# Nanobody design against ribosomal subunit interface protein

This site on ribosomal subunit interface protein poses two chemical problems: a strand whose backbone needs hydrogen-bond partners, and a neighbouring helix that mixes acidic, basic and hydrophobic side chains. All structures and outcomes here are model predictions, and none comes from an experiment.

Target: MDVKIQTVHFESDEKLIEFVRKKLDKLNTFHDRITKVDVFLKLDNVVHTLKDKIVELRVHVPKRDFFVKASSKSFEESFDNAYLSLINQLKRQKEKQAA

Starting nanobody: AVQLQASGGGFVQPGGSLRLSCAASGFISSNRDMGWFRQAPGKEREFVSAISGTGSYTYYADSVKGRFTISRDNSKNTVYLQMNSLRAEDTATYYCARIKPGWYTNGYYESDYDVWGQGTQVTVSS

Predicted structure:
Amino acid sequence: MDVKIQTVHFESDEKLIEFVRKKLDKLNTFHDRITKVDVFLKLDNVVHTLKDKIVELRVHVPKRDFFVKASSKSFEESFDNAYLSLINQLKRQKEKQAA
Amino acid sequence: AVQLQASGGGFVQPGGSLRLSCAASGFISSNRDMGWFRQAPGKEREFVSAISGTGSYTYYADSVKGRFTISRDNSKNTVYLQMNSLRAEDTATYYCARIKPGWYTNGYYESDYDVWGQGTQVTVSS
């Protein structure tokens, strides 16, 4: 599984990047068909937003991509919210294919 | 400007060991992800190994897994490549490189990197 994490409009600390890497390790153990994960950690530089820590996940599987986004006052919370949304999308896709 | 100096190459018999060093100098504001590549004459440059800024994550090409170990000492701004059980096919110029700012990857692609060292020659022959 190829991993690419990019920061936009801020310099990340090592702890945030390590948090993301550990979470992606878990994703890889549950979903062995994932070929690549792109993570974007974005600081919203548009004014006075309480939820200015944006996380976008693009997950590539054979023949298909999944995209999720969340924002919050911390990157860790935004990542967890995007991760849960991703898991729900993956479950819904499996159910449709089995039907 | 940041400069990378790779060193530690040499001649070694098959089965031997070498330790490469990649020392960074100049203005260094943070510990960046780093990688090693190699290029044999007439071949494309290929990925060998990569290490995260903290050293907690390491990646290896399949051809070197179990034989090579990447590590770093951030107090010396230096990354190391311990090469054991060397084979003739490991003969190449070894280059160290630094991942682009704001990028954190497995380090597999040359396009991930913004600074390259000049390289150090490793020759494995009897």

Numbering is sequential along each chain, and residues belong to the nanobody unless marked as the target's. Initially, CDR3 pairs with the backbone of target Val3, Ile5 and Thr7, while CDR1 and CDR2 meet the helix. Each step modifies the working design, the best so far.

1. Tyr57→Asp, Thr105→Gln and Asn106→Trp give a large predicted loss and are dropped. Originally, Tyr57 lies against target Arg21 and hydrogen-bonds to target Asp25, Thr105 touches target Lys4, and Asn106 pairs with target Val3. The variant cannot be placed reliably, but Asp57 may repel target Asp25, and tryptophan may crowd the strand.

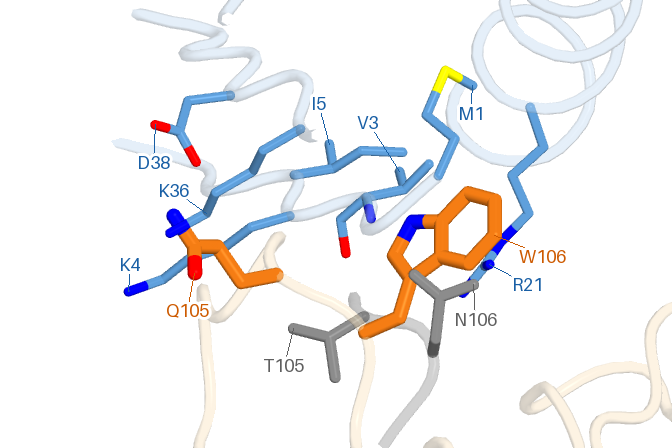
Thr105→Gln and Asn106→Trp overlaid on the earlier pose near target Val3 and Lys4, with old side chains gray, new ones orange and target residues blue. Only one of the repeated predictions is pictured each time, with dashes for its possible hydrogen bonds; only those that persist from model to model count as bonds in the text.

2. With Trp103→Tyr, Tyr108→Arg and Tyr109→Leu, predicted binding is essentially unchanged, so the starting design stays. Tyr103 gives up packing against target Lys4 but hydrogen-bonds to target Gln6. Arg108 forms a salt bridge with target Asp2, while Leu109 loses the hydrogen bond to it. These exchanges may cancel.

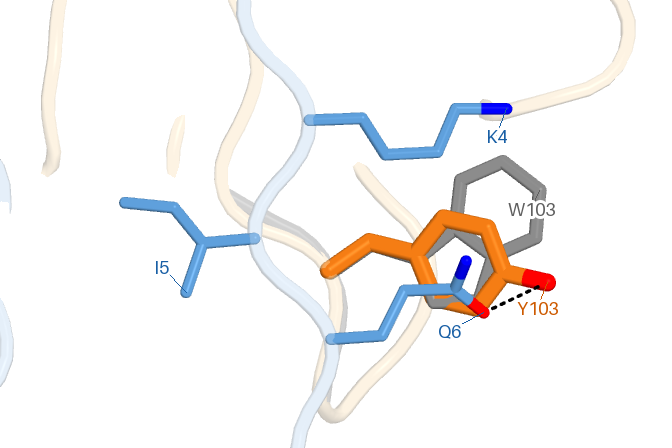
Trp103→Tyr beside target Lys4, Ile5 and Gln6.

3. Asn31→Lys, Tyr57→His and Tyr109→Asp are expected to enhance affinity and enter the working design. Lys31 turns a marginal contact with target Glu14 into a salt bridge, and Asp109 exchanges a hydrogen bond to target Asp2 for a salt bridge with target Lys4. His57 retains contact with target Arg21 and Asp25, though not the backbone of target Lys22. Better charge pairing plausibly explains the joint gain.

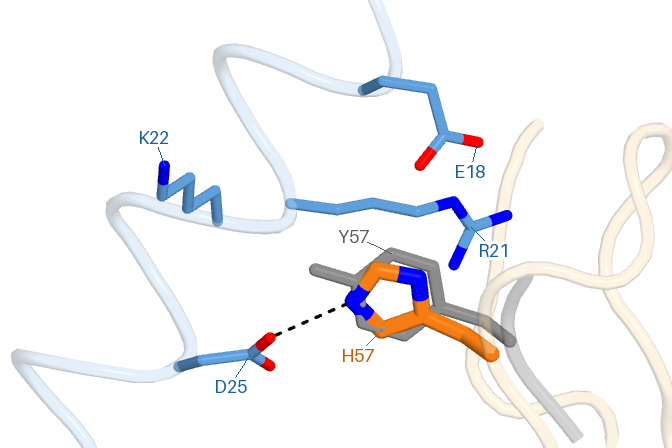
Tyr57→His beside target Arg21, Lys22 and Asp25.

4. The variant with Tyr104→Val, Thr105→Val and Tyr108→His ranks far lower and is set aside. Tyr104 normally pairs with the strand and rests on target Ile5 and Ile17, whereas Tyr108 only grazes the target. No dependable pose emerges, but Val104 may be too short to span strand and helix, and Val105 removes a hydroxyl near target Lys4.

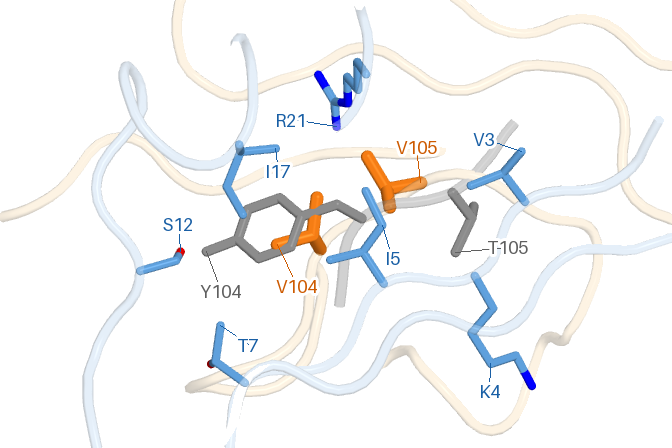
Tyr104→Val and Thr105→Val near target Lys4, Ile5 and Ile17.

5. Asp33→Gly, His57→Phe and Tyr59→Trp sharply reduce predicted binding and are discarded. Target Arg21 loses its salt bridge with Asp33 and its hydrogen bond with Tyr59, and target Asp25 loses its bond with His57. Asp109 also approaches the like-charged target Asp2. Both new rings lie against target Arg21, but packing apparently cannot replace the polar partners.

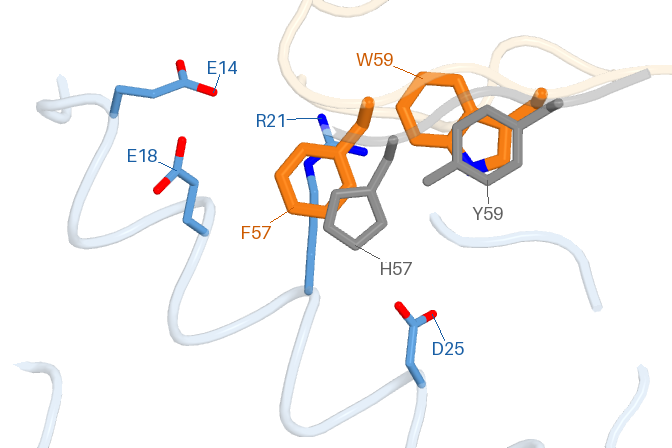
His57→Phe and Tyr59→Trp near target Glu18, Arg21 and Asp25.

6. His57→Gln, Tyr59→Glu, Thr105→Trp and Asp112→Tyr bring a large predicted loss, leaving the working design as it is. The substitutions remove two rings that engage target Arg21, along with the Asp112 charge that pairs with target Lys4. Trp105 may also be too bulky beside that lysine, although without a reliable pose the cause stays open.

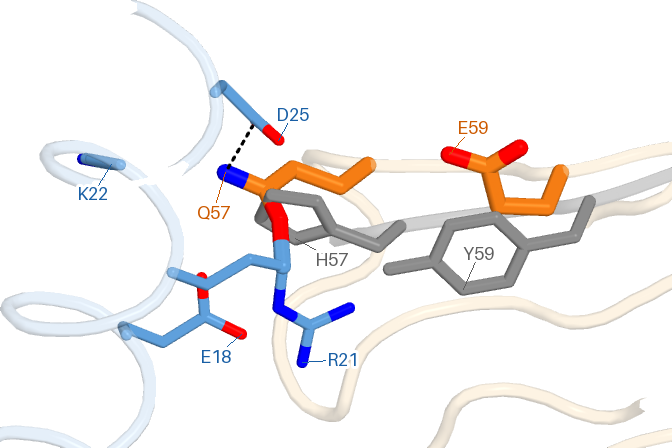
His57→Gln and Tyr59→Glu near target Arg21 and Asp25.

7. Thr54→Ser, Tyr59→Phe, Gly102→Asn and Thr105→Ser yield a predicted gain and are carried forward. Asn102 keeps the backbone pairing with target Thr7 and adds side-chain hydrogen bonding and packing there. Ser105 still touches target Lys4, and its backbone now bonds to target Arg21, while Ser54 preserves the bond to target Glu18. The additions seem to outweigh Phe59 losing contact and Asp109 nearing target Asp2.

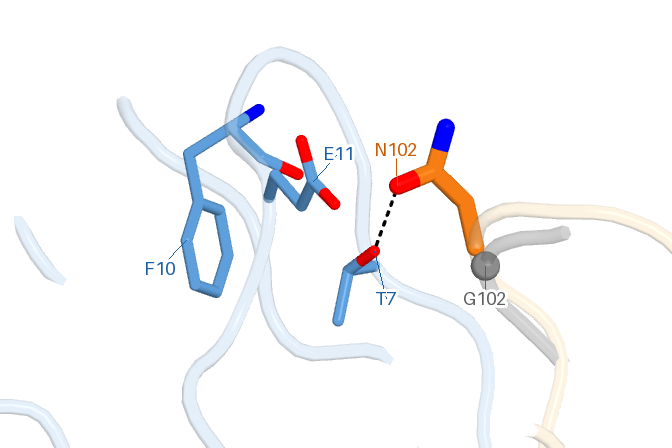
Gly102→Asn beside target Thr7, Phe10 and Glu11.

8. Lys31→His, Ser54→His, Ser56→Arg and Tyr104→Val are expected to reduce affinity greatly and are not kept. In the working design, both serines hydrogen-bond to target Glu18, while Lys31 now only brushes target Glu14. The variant's placement is uncertain. Larger residues may not fit where the serines sit, and valine again removes the ring spanning target Ile5 and Ile17.

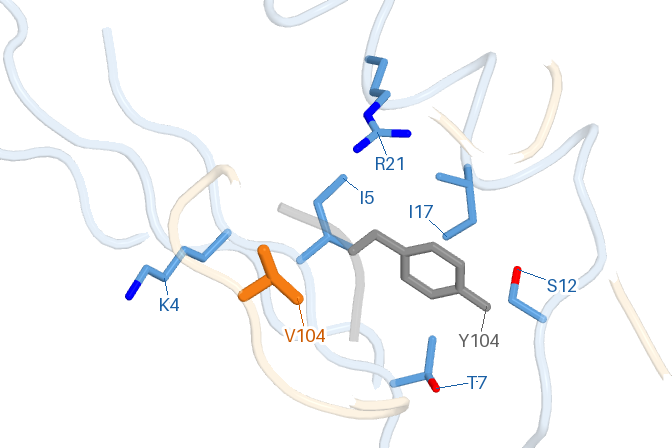
Tyr104→Val overlaid on the earlier pose near target Ile5 and Ile17.

9. Combining Asp33→Pro, Ser52→Thr, Ser54→Thr and Ser105→Thr gives a design that ranks far lower and is dropped. The salt bridge to target Arg21 disappears, as do the bonds from positions 54 and 56 to target Glu18. Thr105 keeps the serine's contacts, and Thr52 and Asn106 gain contacts with target Arg21. As in step 5, losing Asp33 is a likely contributor.

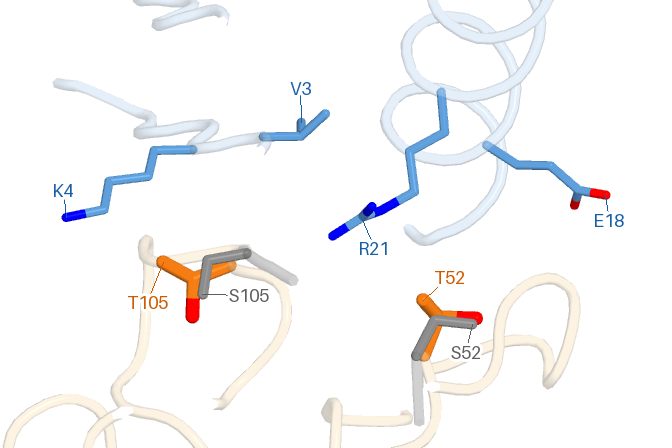
Ser105→Thr and Ser52→Thr near target Lys4, Glu18 and Arg21.

10. After Ser52→Thr, Trp103→Tyr and Ser111→Ala, predicted binding is much reduced, and the working design stands. The nanobody shifts, leaving Thr52 and Tyr103 skimming target Phe67 and Lys69 and breaking hydrogen bonds to target Glu18 and Arg21. Position 111 has no stable contact either way. Tyr103 is tolerated in step 2, so suspicion falls on the branched Thr52, though it is never tested alone.

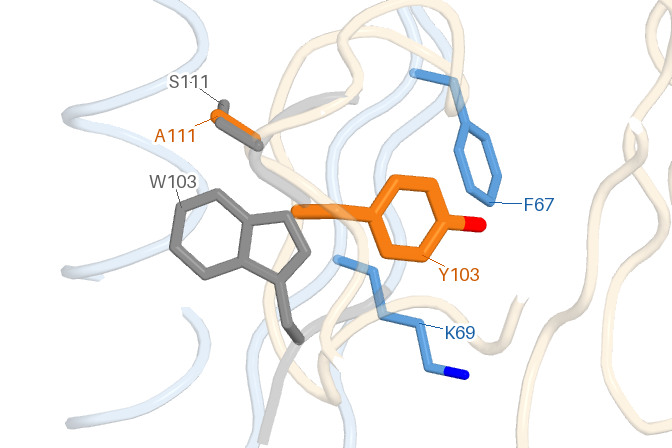
Trp103→Tyr and Ser111→Ala, with the earlier binder overlaid on the new pose and target Phe67 and Lys69 drawn.

11. Ser30→His, Gly53→His, Ser54→Asn and Asn106→Arg produce a steep predicted loss and are rejected. Beforehand, Ser30 has no lasting contact, Gly53 grazes the helix, Ser54 bonds to target Glu18, and Asn106 engages target Met1, Asp2 and Val3. No trustworthy pose results, but added bulk could obstruct both the helix and the strand.

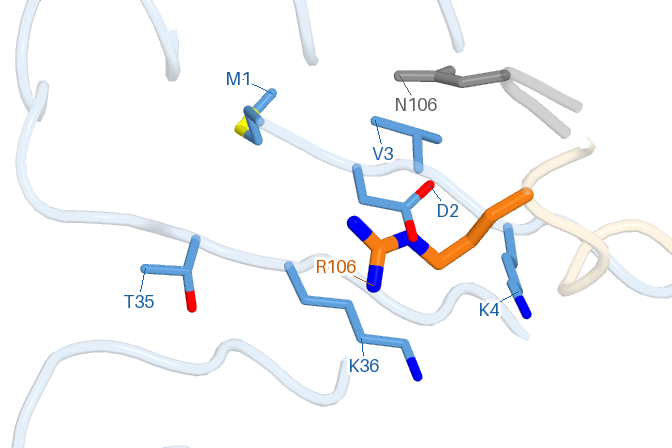
Asn106→Arg overlaid on the earlier pose near target Met1, Asp2 and Val3.

12. With Ser30→Asn, Gly53→Ala, Ser105→Asp and Asn106→Gln, the design ranks far lower and is not adopted. Even these modest size changes leave the pose unresolved. Glutamine may overshoot the hydrogen bond that Asn106 makes to the backbone of target Met1, position 53 may lack room for a methyl group, or Asp105 may disturb the fit between target Lys4 and Arg21.

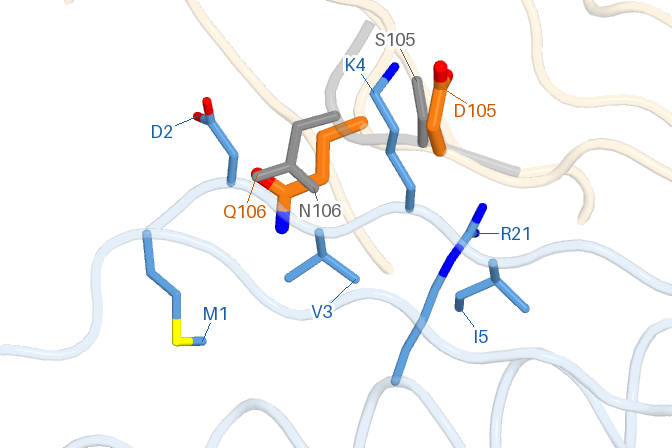
Asn106→Gln and Ser105→Asp near target Met1, Val3, Lys4 and Arg21.

13. Gly53→Asn, Tyr104→Val, Asn106→Tyr and Tyr108→His strongly reduce predicted affinity and are abandoned. The replaced CDR3 residues cover target Asp2, Val3, Ile5 and Ile17, and the variant has no credible pose. Side chains influence loop shape, so these substitutions may disrupt backbone pairing as well as packing.

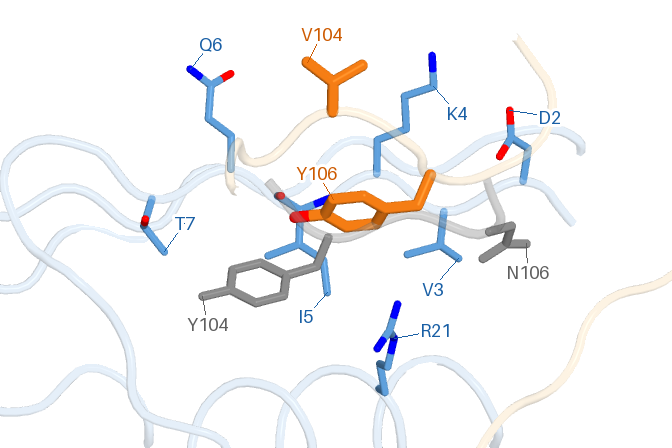
Tyr104→Val and Asn106→Tyr overlaid on the earlier pose near target Val3 and Ile5.

14. Ser56→Thr, Trp103→Tyr, Ser105→Val and Tyr108→Phe lead to a large predicted loss and are left out. Packing along the strand largely survives, but the pose moves. Positions 54 and 56 lose their hydrogen bonds to target Glu18, His57 to target Asp25, and position 105 to target Arg21. Branching at 56 or 105 may displace the nanobody from the helix.

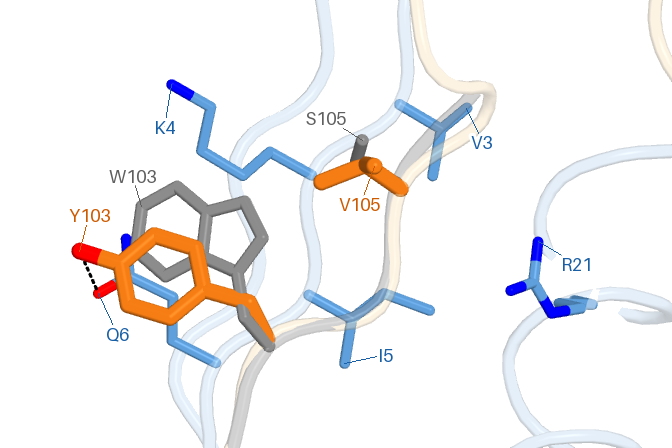
Trp103→Tyr and Ser105→Val near target Lys4, Gln6 and Arg21.

15. With Ile99→Gly, Trp103→Tyr and Asp114→Ala, predicted binding is improved, and this becomes the working design. Tyr103 stays against target Gln6 and hydrogen-bonds to target Lys4, where tryptophan only packs. Yet Tyr103 also appears in neutral and losing variants, so it cannot take sole credit. Positions 99 and 114 make no persistent target contact, so any contribution from them is presumably indirect.

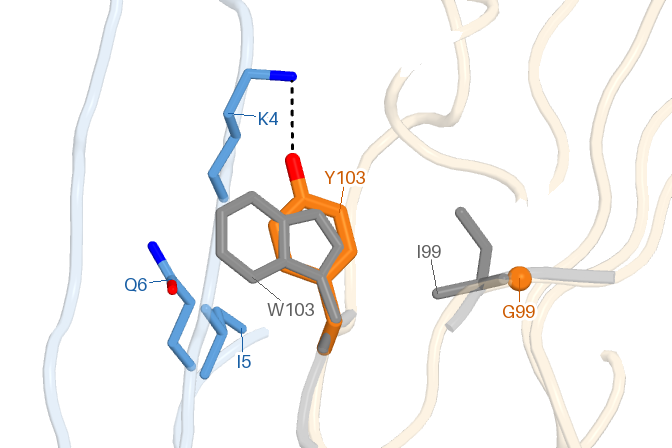
Trp103→Tyr and Ile99→Gly with target Lys4, Ile5 and Gln6.

16. Asn102→Gly, Tyr108→Arg and Asp109→Leu leave predicted binding about level and are not retained. The side-chain bond to target Thr7, several contacts with target Lys4 and the Asn106 pairing with target Val3 are lost. In possible compensation, Ser29 and Ser30 bond to target Glu11, Ser52 meets target Arg21, and the like-charge contact with target Asp2 disappears.

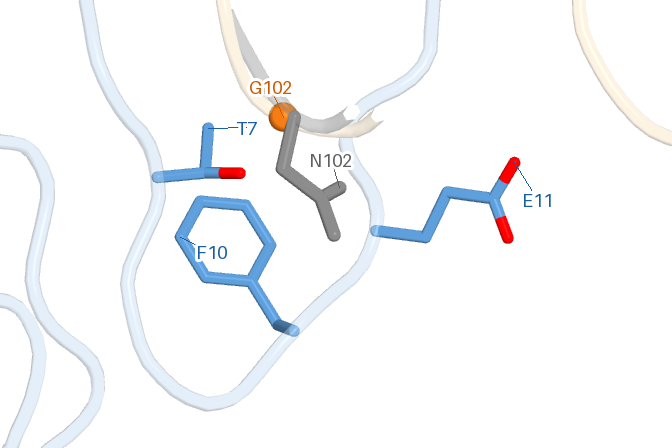
Asn102→Gly beside target Thr7, Phe10 and Glu11.

The best design comes from step 15 and combines the substitutions of steps 3, 7 and 15. It ranks far higher than the start, with a confidently predicted interface.

Final nanobody: AVQLQASGGGFVQPGGSLRLSCAASGFISSKRDMGWFRQAPGKEREFVSAISGSGSHTFYADSVKGRFTISRDNSKNTVYLQMNSLRAEDTATYYCARGKPNYYSNGYDESDYAVWGQGTQVTVSS

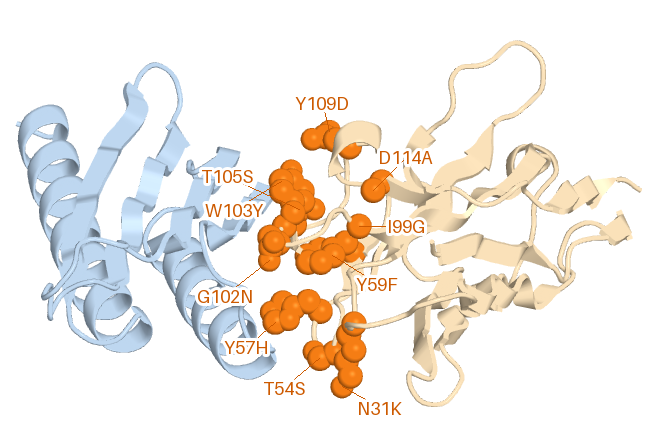
The final complex, with the target pale blue, the binder pale orange and side chains that differ from the start as orange spheres.

Along the target strand, the predictions favor backbone pairing through positions 102, 104 and 106. The preferred side chains are asparagine at 102 and 106 for extra hydrogen bonds, an aromatic at 103, tyrosine at 104 to cover target Ile5 and Ile17, and a small serine at 105. Asp109 and Asp112 complement target Lys4, although Asp109 appears replaceable.

Along the helix, they favor matched polar partners: Lys31 for target Glu14, Asp33 for target Arg21, serines at 54 and 56 for target Glu18, and a hydrogen-bonding ring at 57 for target Asp25.

They disfavor variants that remove Asp33, shorten Tyr104 to valine, put threonine at 52, or enlarge positions 53, 105 or 106. Because substitutions always come in groups, each of these preferences remains an inference.